# A nanobody against the strands of a lipoyl-binding domain

The surface this nanobody covers is a patch of β-strands and adjoining loops, where charged side chains lie among hydrophobic ones and stretches of backbone are open to hydrogen bonding. It belongs to a lipoyl-binding domain-containing protein from unclassified Ignavibacteria.

Target sequence: MDELKGKIILDDTVYETNLTKKFALRQTYKPETGKEVRAFIPGVIRDVAVTTGSHVKKGDMLLILEAMKMKNRIFSPIDGKVLSVFPQVGDKVAKNQLLVEFE

Starting nanobody: QVQLQESGGGLVQPGGSLRLSCAASGSISSVYAMGWYRQTPGNQRELVATIYSTGNIKYADSLKGRFTISRENAENTVYLQMNSLKPEDTAIYYCKYGEFISEYILISYWGQGTQVTVSS

This is the structural model for those sequences.
Amino acid sequence: MDELKGKIILDDTVYETNLTKKFALRQTYKPETGKEVRAFIPGVIRDVAVTTGSHVKKGDMLLILEAMKMKNRIFSPIDGKVLSVFPQVGDKVAKNQLLVEFE
Amino acid sequence: QVQLQESGGGLVQPGGSLRLSCAASGSISSVYAMGWYRQTPGNQRELVATIYSTGNIKYADSLKGRFTISRENAENTVYLQMNSLKPEDTAIYYCKYGEFISEYILISYWGQGTQVTVSS
Repeated sequence: MDELKGKIILDDTVYETNLTKKFALRQTYKPETGKEVRAFIPGVIRDVAVTTGSHVKKGDMLLILEAMKMKNRIFSPIDGKVLSVFPQVGDKVAKNQLLVEFE
Repeated sequence: QVQLQESGGGLVQPGGSLRLSCAASGSISSVYAMGWYRQTPGNQRELVATIYSTGNIKYADSLKGRFTISRENAENTVYLQMNSLKPEDTAIYYCKYGEFISEYILISYWGQGTQVTVSS
């Protein structure tokens, strides 16, 4: 186990995300394809490591989302080609806000 | 601890070319990204180019096709090829090196900077 400081995020993203996704699903239909990457917590975008047209593999780092002074790497859930990257460095993002969309 | 050595700056005429290099040495751990920023007096440092450990590359939009970043992994060295230089490219160019020292802690290092001057 890597040395951890602050919040430990193992299965926590699944549980907090499930609550938020349940609330969001009551409001609108959202694709369940894995072709979208959304913020699992509110925070500030500190780096964006991909651009439109980037080819990524599952597990490649896409962005850094800083919350509570922890720099969380957000990884690609799939192999794919990036269609859109919505935030810019410095943007504040809300939980469940769309960050990256794949082709 | 990481030390960065930049070189390759200097005076060049408009339309000319320069190649900057930045070598990282010391206690190298999990490299996240290396890249170049530039700064003019009275302004904040702005991104020029970054190459990530994944191989992805990001350029500032304003530099479209004139600058190329590349990396020599065996030497922990990045290069910035600057072509078709304009007076607006005059700046101090800084190497930036980033690494994660743990799962959530990113440390960045900056070089001392190298002056690029484009004038006729």

Both chains are numbered sequentially, without an antibody numbering scheme. All structures and outcomes here are computed predictions, and none has been tested experimentally.

At the start, the binder's Y32 in CDR1 and Y52 and K58 in CDR2 converge on the target's D47, while CDR3 lies along target residues M70 to R73. Edits are always to the binder, and each design is compared with the reference, the best design up to that point.

## The CDR loops and their surroundings

Against the starting reference, I105P is predicted to make a poorer binder. I105 in CDR3 has no stable target contact, yet the variant cannot be placed with confidence. Proline restricts the backbone and may disturb the flanking Y104 and L106, which both touch the target.

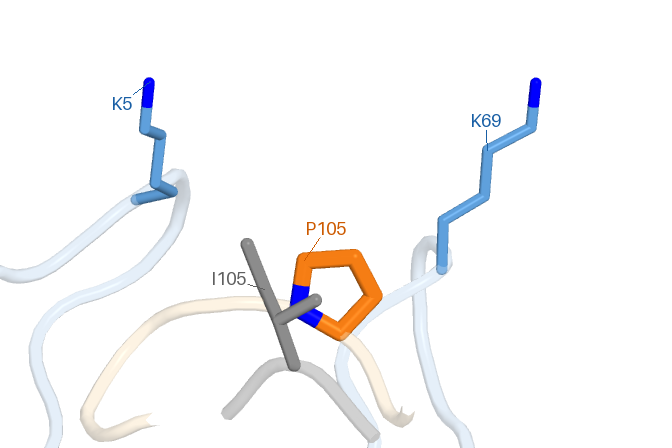
I105P is overlaid on the earlier pose near target K5 and K69, with the old side chain gray, the new one orange and target residues blue. Each close-up shows one of several predicted models, with close polar atoms joined by dashes; the description keeps to bonds found in a majority of the models.

For Y52V+T54V in CDR2, the computed verdict is inconsequential. The pose changes, however. Y52 gives up hydrogen bonds to target D47 and the V48 backbone, and T54 leaves target D60; the valines instead lie against target G6 and L10, and D2, respectively. This result therefore says little about valine at the original site.

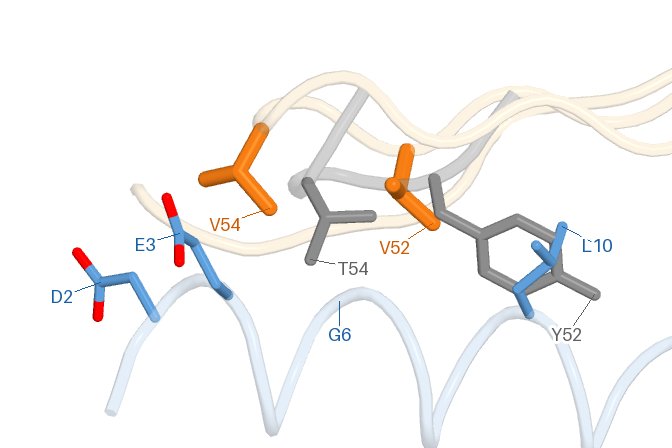
Y52V+T54V is shown near target D2, E3, G6 and L10, with the old binder overlaid on the new pose.

Placed in the reference, K58W+F100E+I105Y shifts predicted binding unfavorably. No reliable pose emerges. The edits remove K58's salt bridge to target D47 and put a charge where F100 rests on target I64 and R73. Either could be costly, and neither can be separated from the edit at 105.

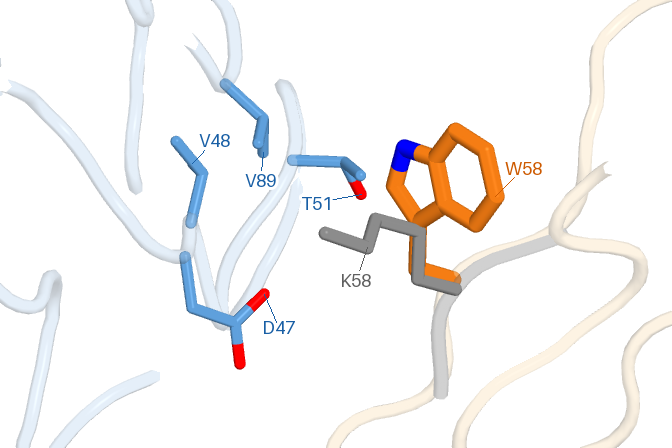
K58W is overlaid on the earlier pose near target D47, V48, T51 and V89.

With Y32I+S102V+I105Y, the modelled strength of binding shrinks. Again the placement is uncertain. Y32 hydrogen-bonds to target D47 and covers M61 and I64, whereas S102 only grazes target R73. Losing the tyrosine is a plausible cause, although I105Y is common to this design and the previous one.

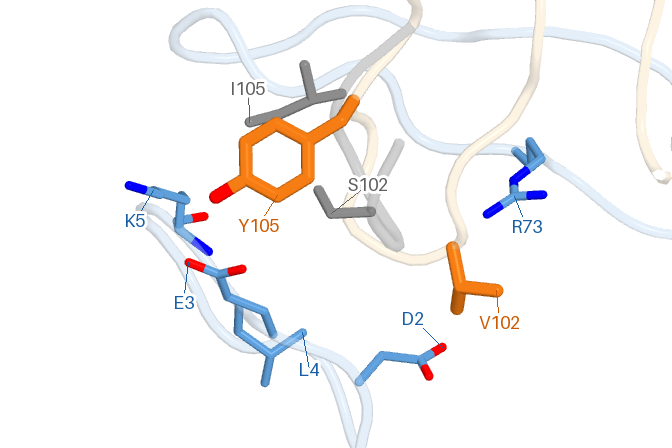
I105Y and S102V are overlaid on the earlier pose near target D2, E3, L4, K5 and R73.

S108D is expected to strengthen the complex. Neither serine nor aspartate at this CDR3 position holds a contact with the target, so the contacts do not explain the gain. The edit is carried into the reference.

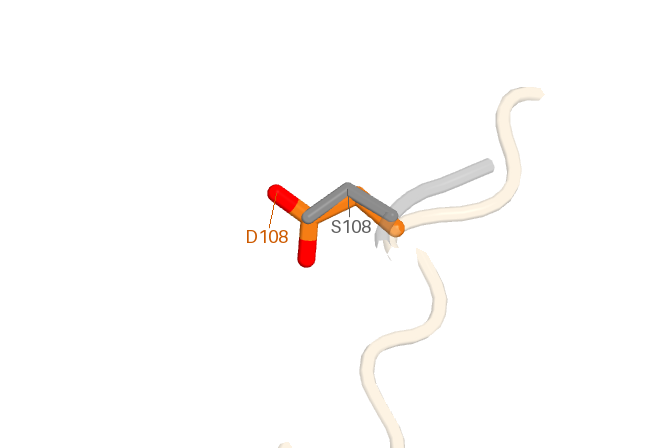
S108D is shown with no target residue close enough to draw.

## The A49 loop and the M70–R73 strand

Modelling N56L+E99V suggests much better binding. In CDR2, N56 hydrogen-bonds to the backbone of target A49; leucine instead lies across target A49, V50 and T51. The binder's T54 leaves target D60, takes over the A49 hydrogen bond and settles against A49 and V50. K58's salt bridge and Y52's bond to the target V48 backbone are lost.

Added nonpolar burial, with the A49 backbone still satisfied, may outweigh those losses. However, E99V in CDR3, which touches the target neither before nor after, could also contribute. Both edits join the reference.

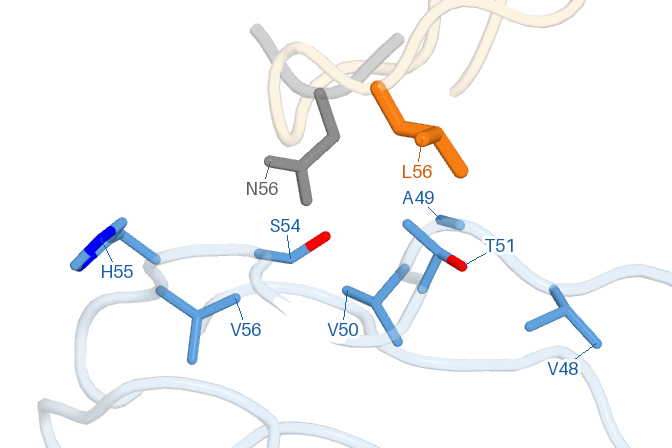
N56L is shown beside target V48, A49, V50 and T51.

Relative to this reference, F100P is predicted to give a far poorer binder. The CDR3 phenylalanine spans target I64, K71 and R73, while proline reaches only M61 and R73. New contacts from Y32 to target A49 and from the S102 backbone to target R73 apparently cannot replace the broad ring, and proline may also strain the loop.

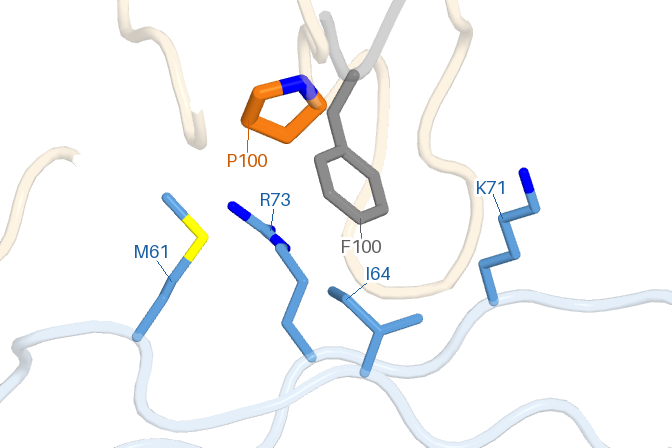
F100P is shown among target M61, I64, K71 and R73.

The computed effect of S30G+Y104F is negligible. S30 in CDR1 loses only a glancing contact with target R73. F104 keeps the tyrosine's packing on target M70 and N72 and its backbone-to-backbone hydrogen bond with K71, suggesting that the hydroxyl is dispensable. The reference stays as it is.

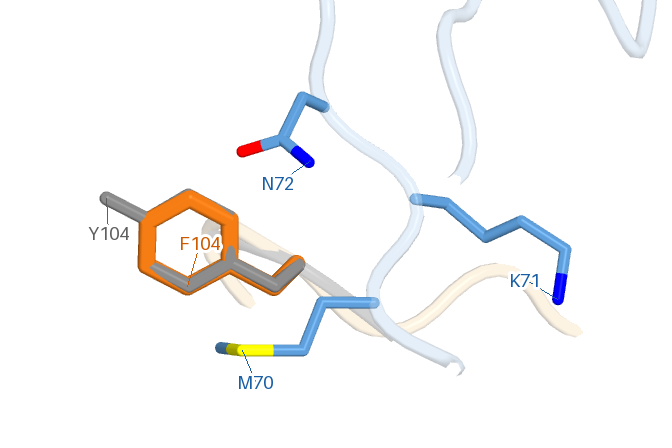
Y104F is shown against target M70, K71 and N72.

Introducing L56G+S102Y shifts predicted binding sharply for the worse. Glycine abandons the target's A49–T51 patch, and Y102 loses serine's light touch on target R73. T54 returns from target A49 and V50 to D60, and K58 regains its salt bridge. The missing leucine side chain is a likely cause, though S102Y is not tested alone.

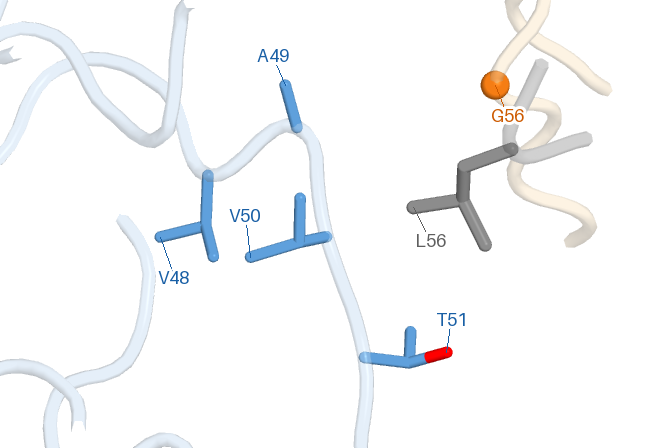
L56G is shown beside target V48, A49, V50 and T51.

For the Y104M variant, predicted binding strength falls steeply. Methionine retains the backbone bond to target K71 and the contact with M70, but loses N72. Since phenylalanine preserves all of these, a flat aromatic ring appears to suit this strand better than a flexible chain.

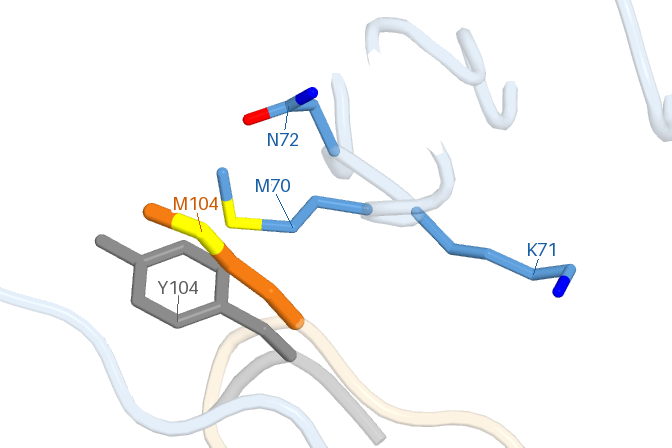
Y104M is shown near target M70, K71 and N72, with the old binder overlaid on the new pose.

S30A+E103G+Y104M is expected to weaken the complex greatly. The variant has no dependable pose. Y104M is already costly alone, and glycine may further loosen the backbone through which E103 hydrogen-bonds to target R73. The share of S30A is unknown.

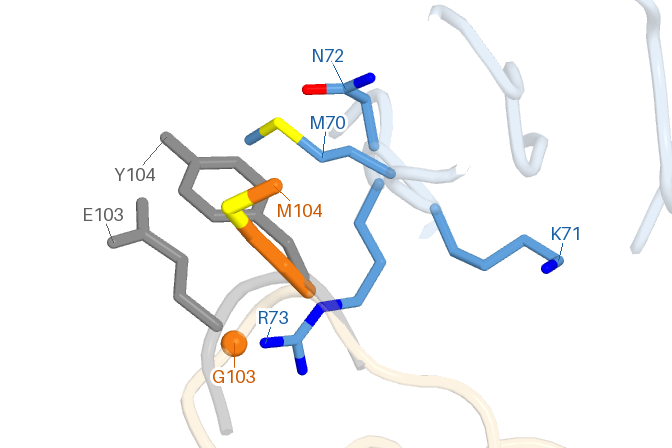
Y104M and E103G are overlaid on the earlier pose near target M70, K71, N72 and R73.

Modelling L56V suggests essentially unchanged binding. Valine only brushes target A49, V50 and S54, and the binder's T54 moves from target A49 and V50 back to D60. Meanwhile, Y52 regains its bond to the target V48 backbone and K58 meets target T51. These gains may offset the losses, so T54's grip on A49 does not seem indispensable. The reference keeps leucine.

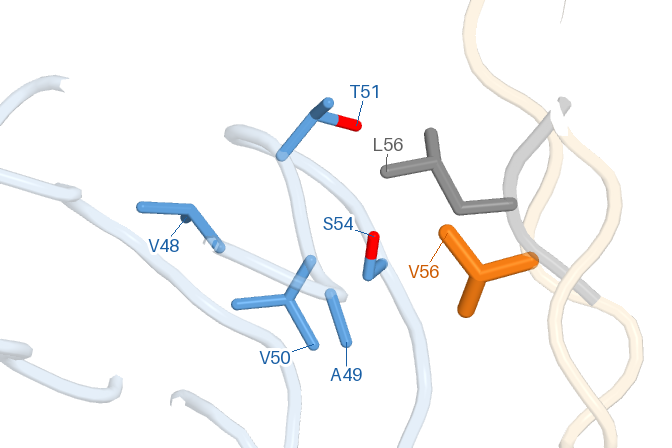
L56V is shown beside target V48, A49, V50, T51 and S54.

## The R73 edge and the D47 strand

Against the reference, G98N+E103Y+I107V is predicted to make a better binder. Among these CDR3 positions, only 103 contacts the target, and its backbone bond to R73 survives the edit. Elsewhere, Y32 gains target A49 and F100 gains M61, while K58 loses its bond to the target V48 backbone. A subtly reseated loop may explain the improvement, but no single edit can be credited. All three are carried forward.

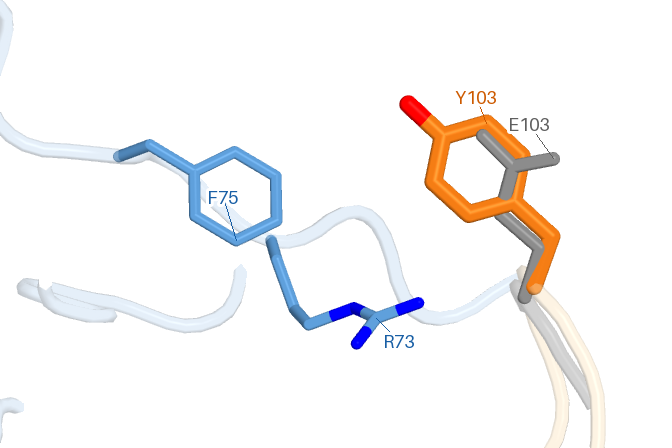
E103Y is shown near target R73 and F75.

For Y52S+L56F+Y103W, the computed verdict is strongly detrimental. The binder cannot be confidently positioned. Serine is probably too short to reproduce Y52's hydrogen bond to target D47 and its packing on D47 and A49. The larger rings at 56 and 103 may also fit badly.

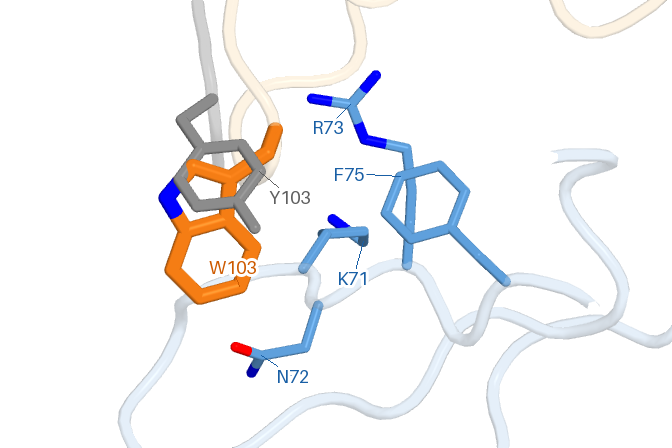
Y103W is overlaid on the earlier pose near target K71, N72, R73 and F75.

In the reference, S53R+S102G+Y103F shifts predicted binding unfavorably. Arginine in CDR2 loses serine's faint contact with target M61. F103 keeps the backbone bond to target R73, and G102 adds another. The contacts therefore offer no clear explanation, and an extra hydrogen bond is no guarantee of improvement.

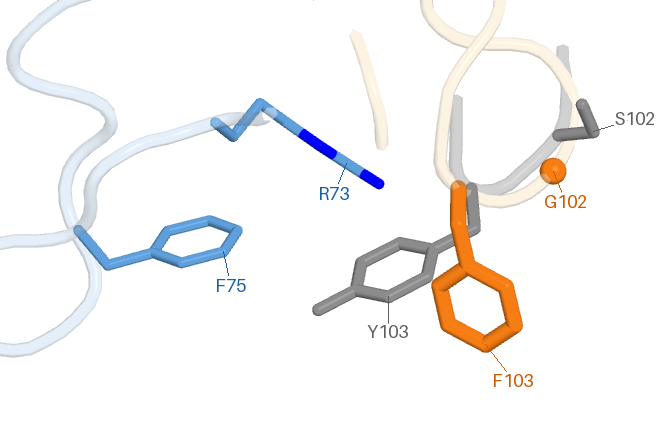
Y103F and S102G are shown near target R73 and F75.

With Y52I+T54S+Y103T, modelled binding strength drops markedly. No trustworthy pose is found. Isoleucine cannot hydrogen-bond to target D47, serine lacks the methyl group that may help T54 nestle against target A49 and V50, and position 103 loses its ring. These effects cannot be separated.

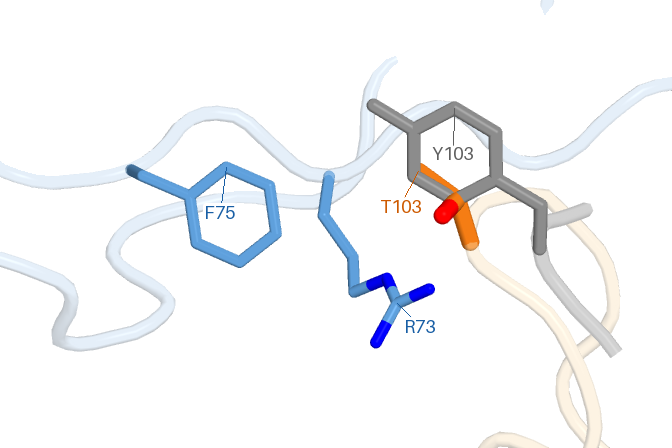
Y103T is overlaid on the earlier pose near target R73 and F75.

Y52F+T54S+Y103F is expected to weaken the complex severely. Although the edits are conservative, removing just two hydroxyls and a methyl group, the pose becomes uncertain. The Y52 hydroxyl's bond to target D47 is a plausible loss, but T54S and Y103F each also occur in another poorer design.

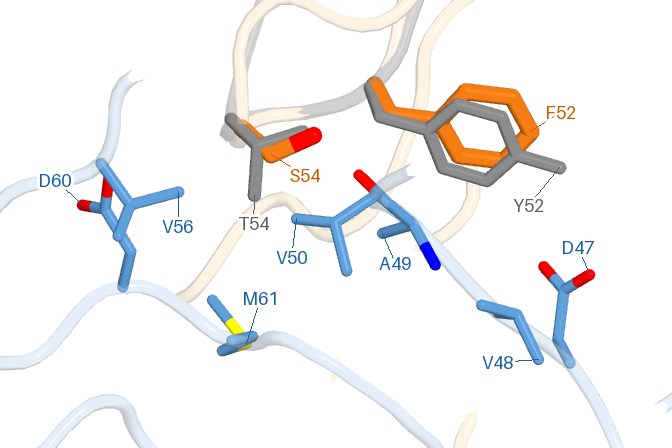
T54S and Y52F are overlaid on the earlier pose near target D47, V48, A49, V50, D60 and M61.

Modelling F100L suggests much poorer binding. Phenylalanine now spans target M61, I64, K71 and R73, whereas leucine touches only M61. Y104 loses target N72 and trades its backbone bond with K71 for one to R73, and L106 leaves K71. K58 regains its bond to the target V48 backbone. As with proline, hydrophobicity alone seems insufficient, and the ring may help hold CDR3 along the strand.

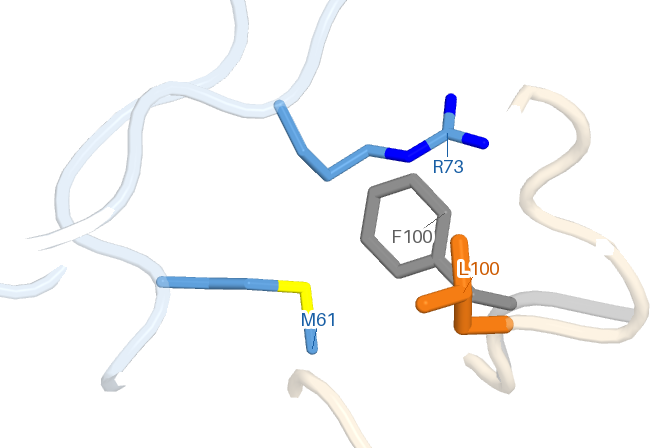
F100L is shown near target M61 and R73, with the old binder overlaid on the new pose.

## The assembled interface

The best design overall carries N56L+G98N+E99V+E103Y+I107V+S108D. It is predicted to bind far better than the starting nanobody, and its interface is modelled with confidence.

Final nanobody: QVQLQESGGGLVQPGGSLRLSCAASGSISSVYAMGWYRQTPGNQRELVATIYSTGLIKYADSLKGRFTISRENAENTVYLQMNSLKPEDTAIYYCKYNVFISYYILVDYWGQGTQVTVSS

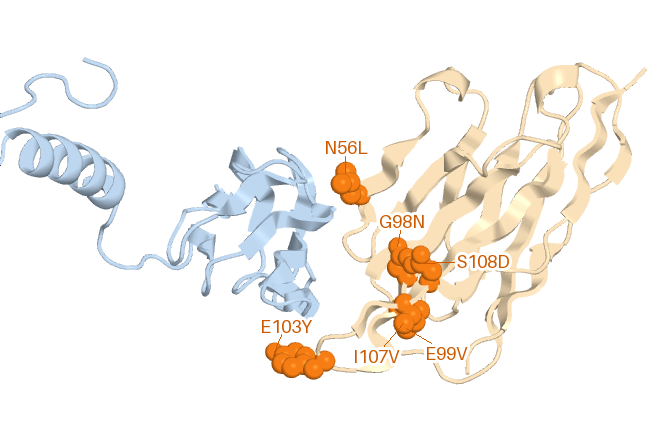
The whole final complex is shown with the target pale blue, the binder pale orange and side chains that differ from the start as orange spheres.

The predictions favor aromatic rings at binder positions 100 and 104, where the evidence from single edits is clearest. F100 covers target M61, I64, K71 and R73, and tyrosine or phenylalanine at 104 covers M70 and N72. Around them, backbone bonds from 103 to target R73 and from 104 to K71, together with L106 against K71, secure CDR3 along the strand.

Across the site, the predictions favor a branched aliphatic side chain, leucine or valine, at binder position 56 beside the target's A49 loop. They also support keeping Y32 and Y52 as hydrogen-bonding rings against target D47, T54 beside A49, and tyrosine at 103, although these are only ever edited in combination. The K58 salt bridge appears dispensable.

The edits to avoid on these predictions are proline at 100 or 105, leucine at 100, methionine at 104 and, less certainly, glycine at 56. Positions without a steady target contact still deserve attention, since both S108D and I105P change predicted binding.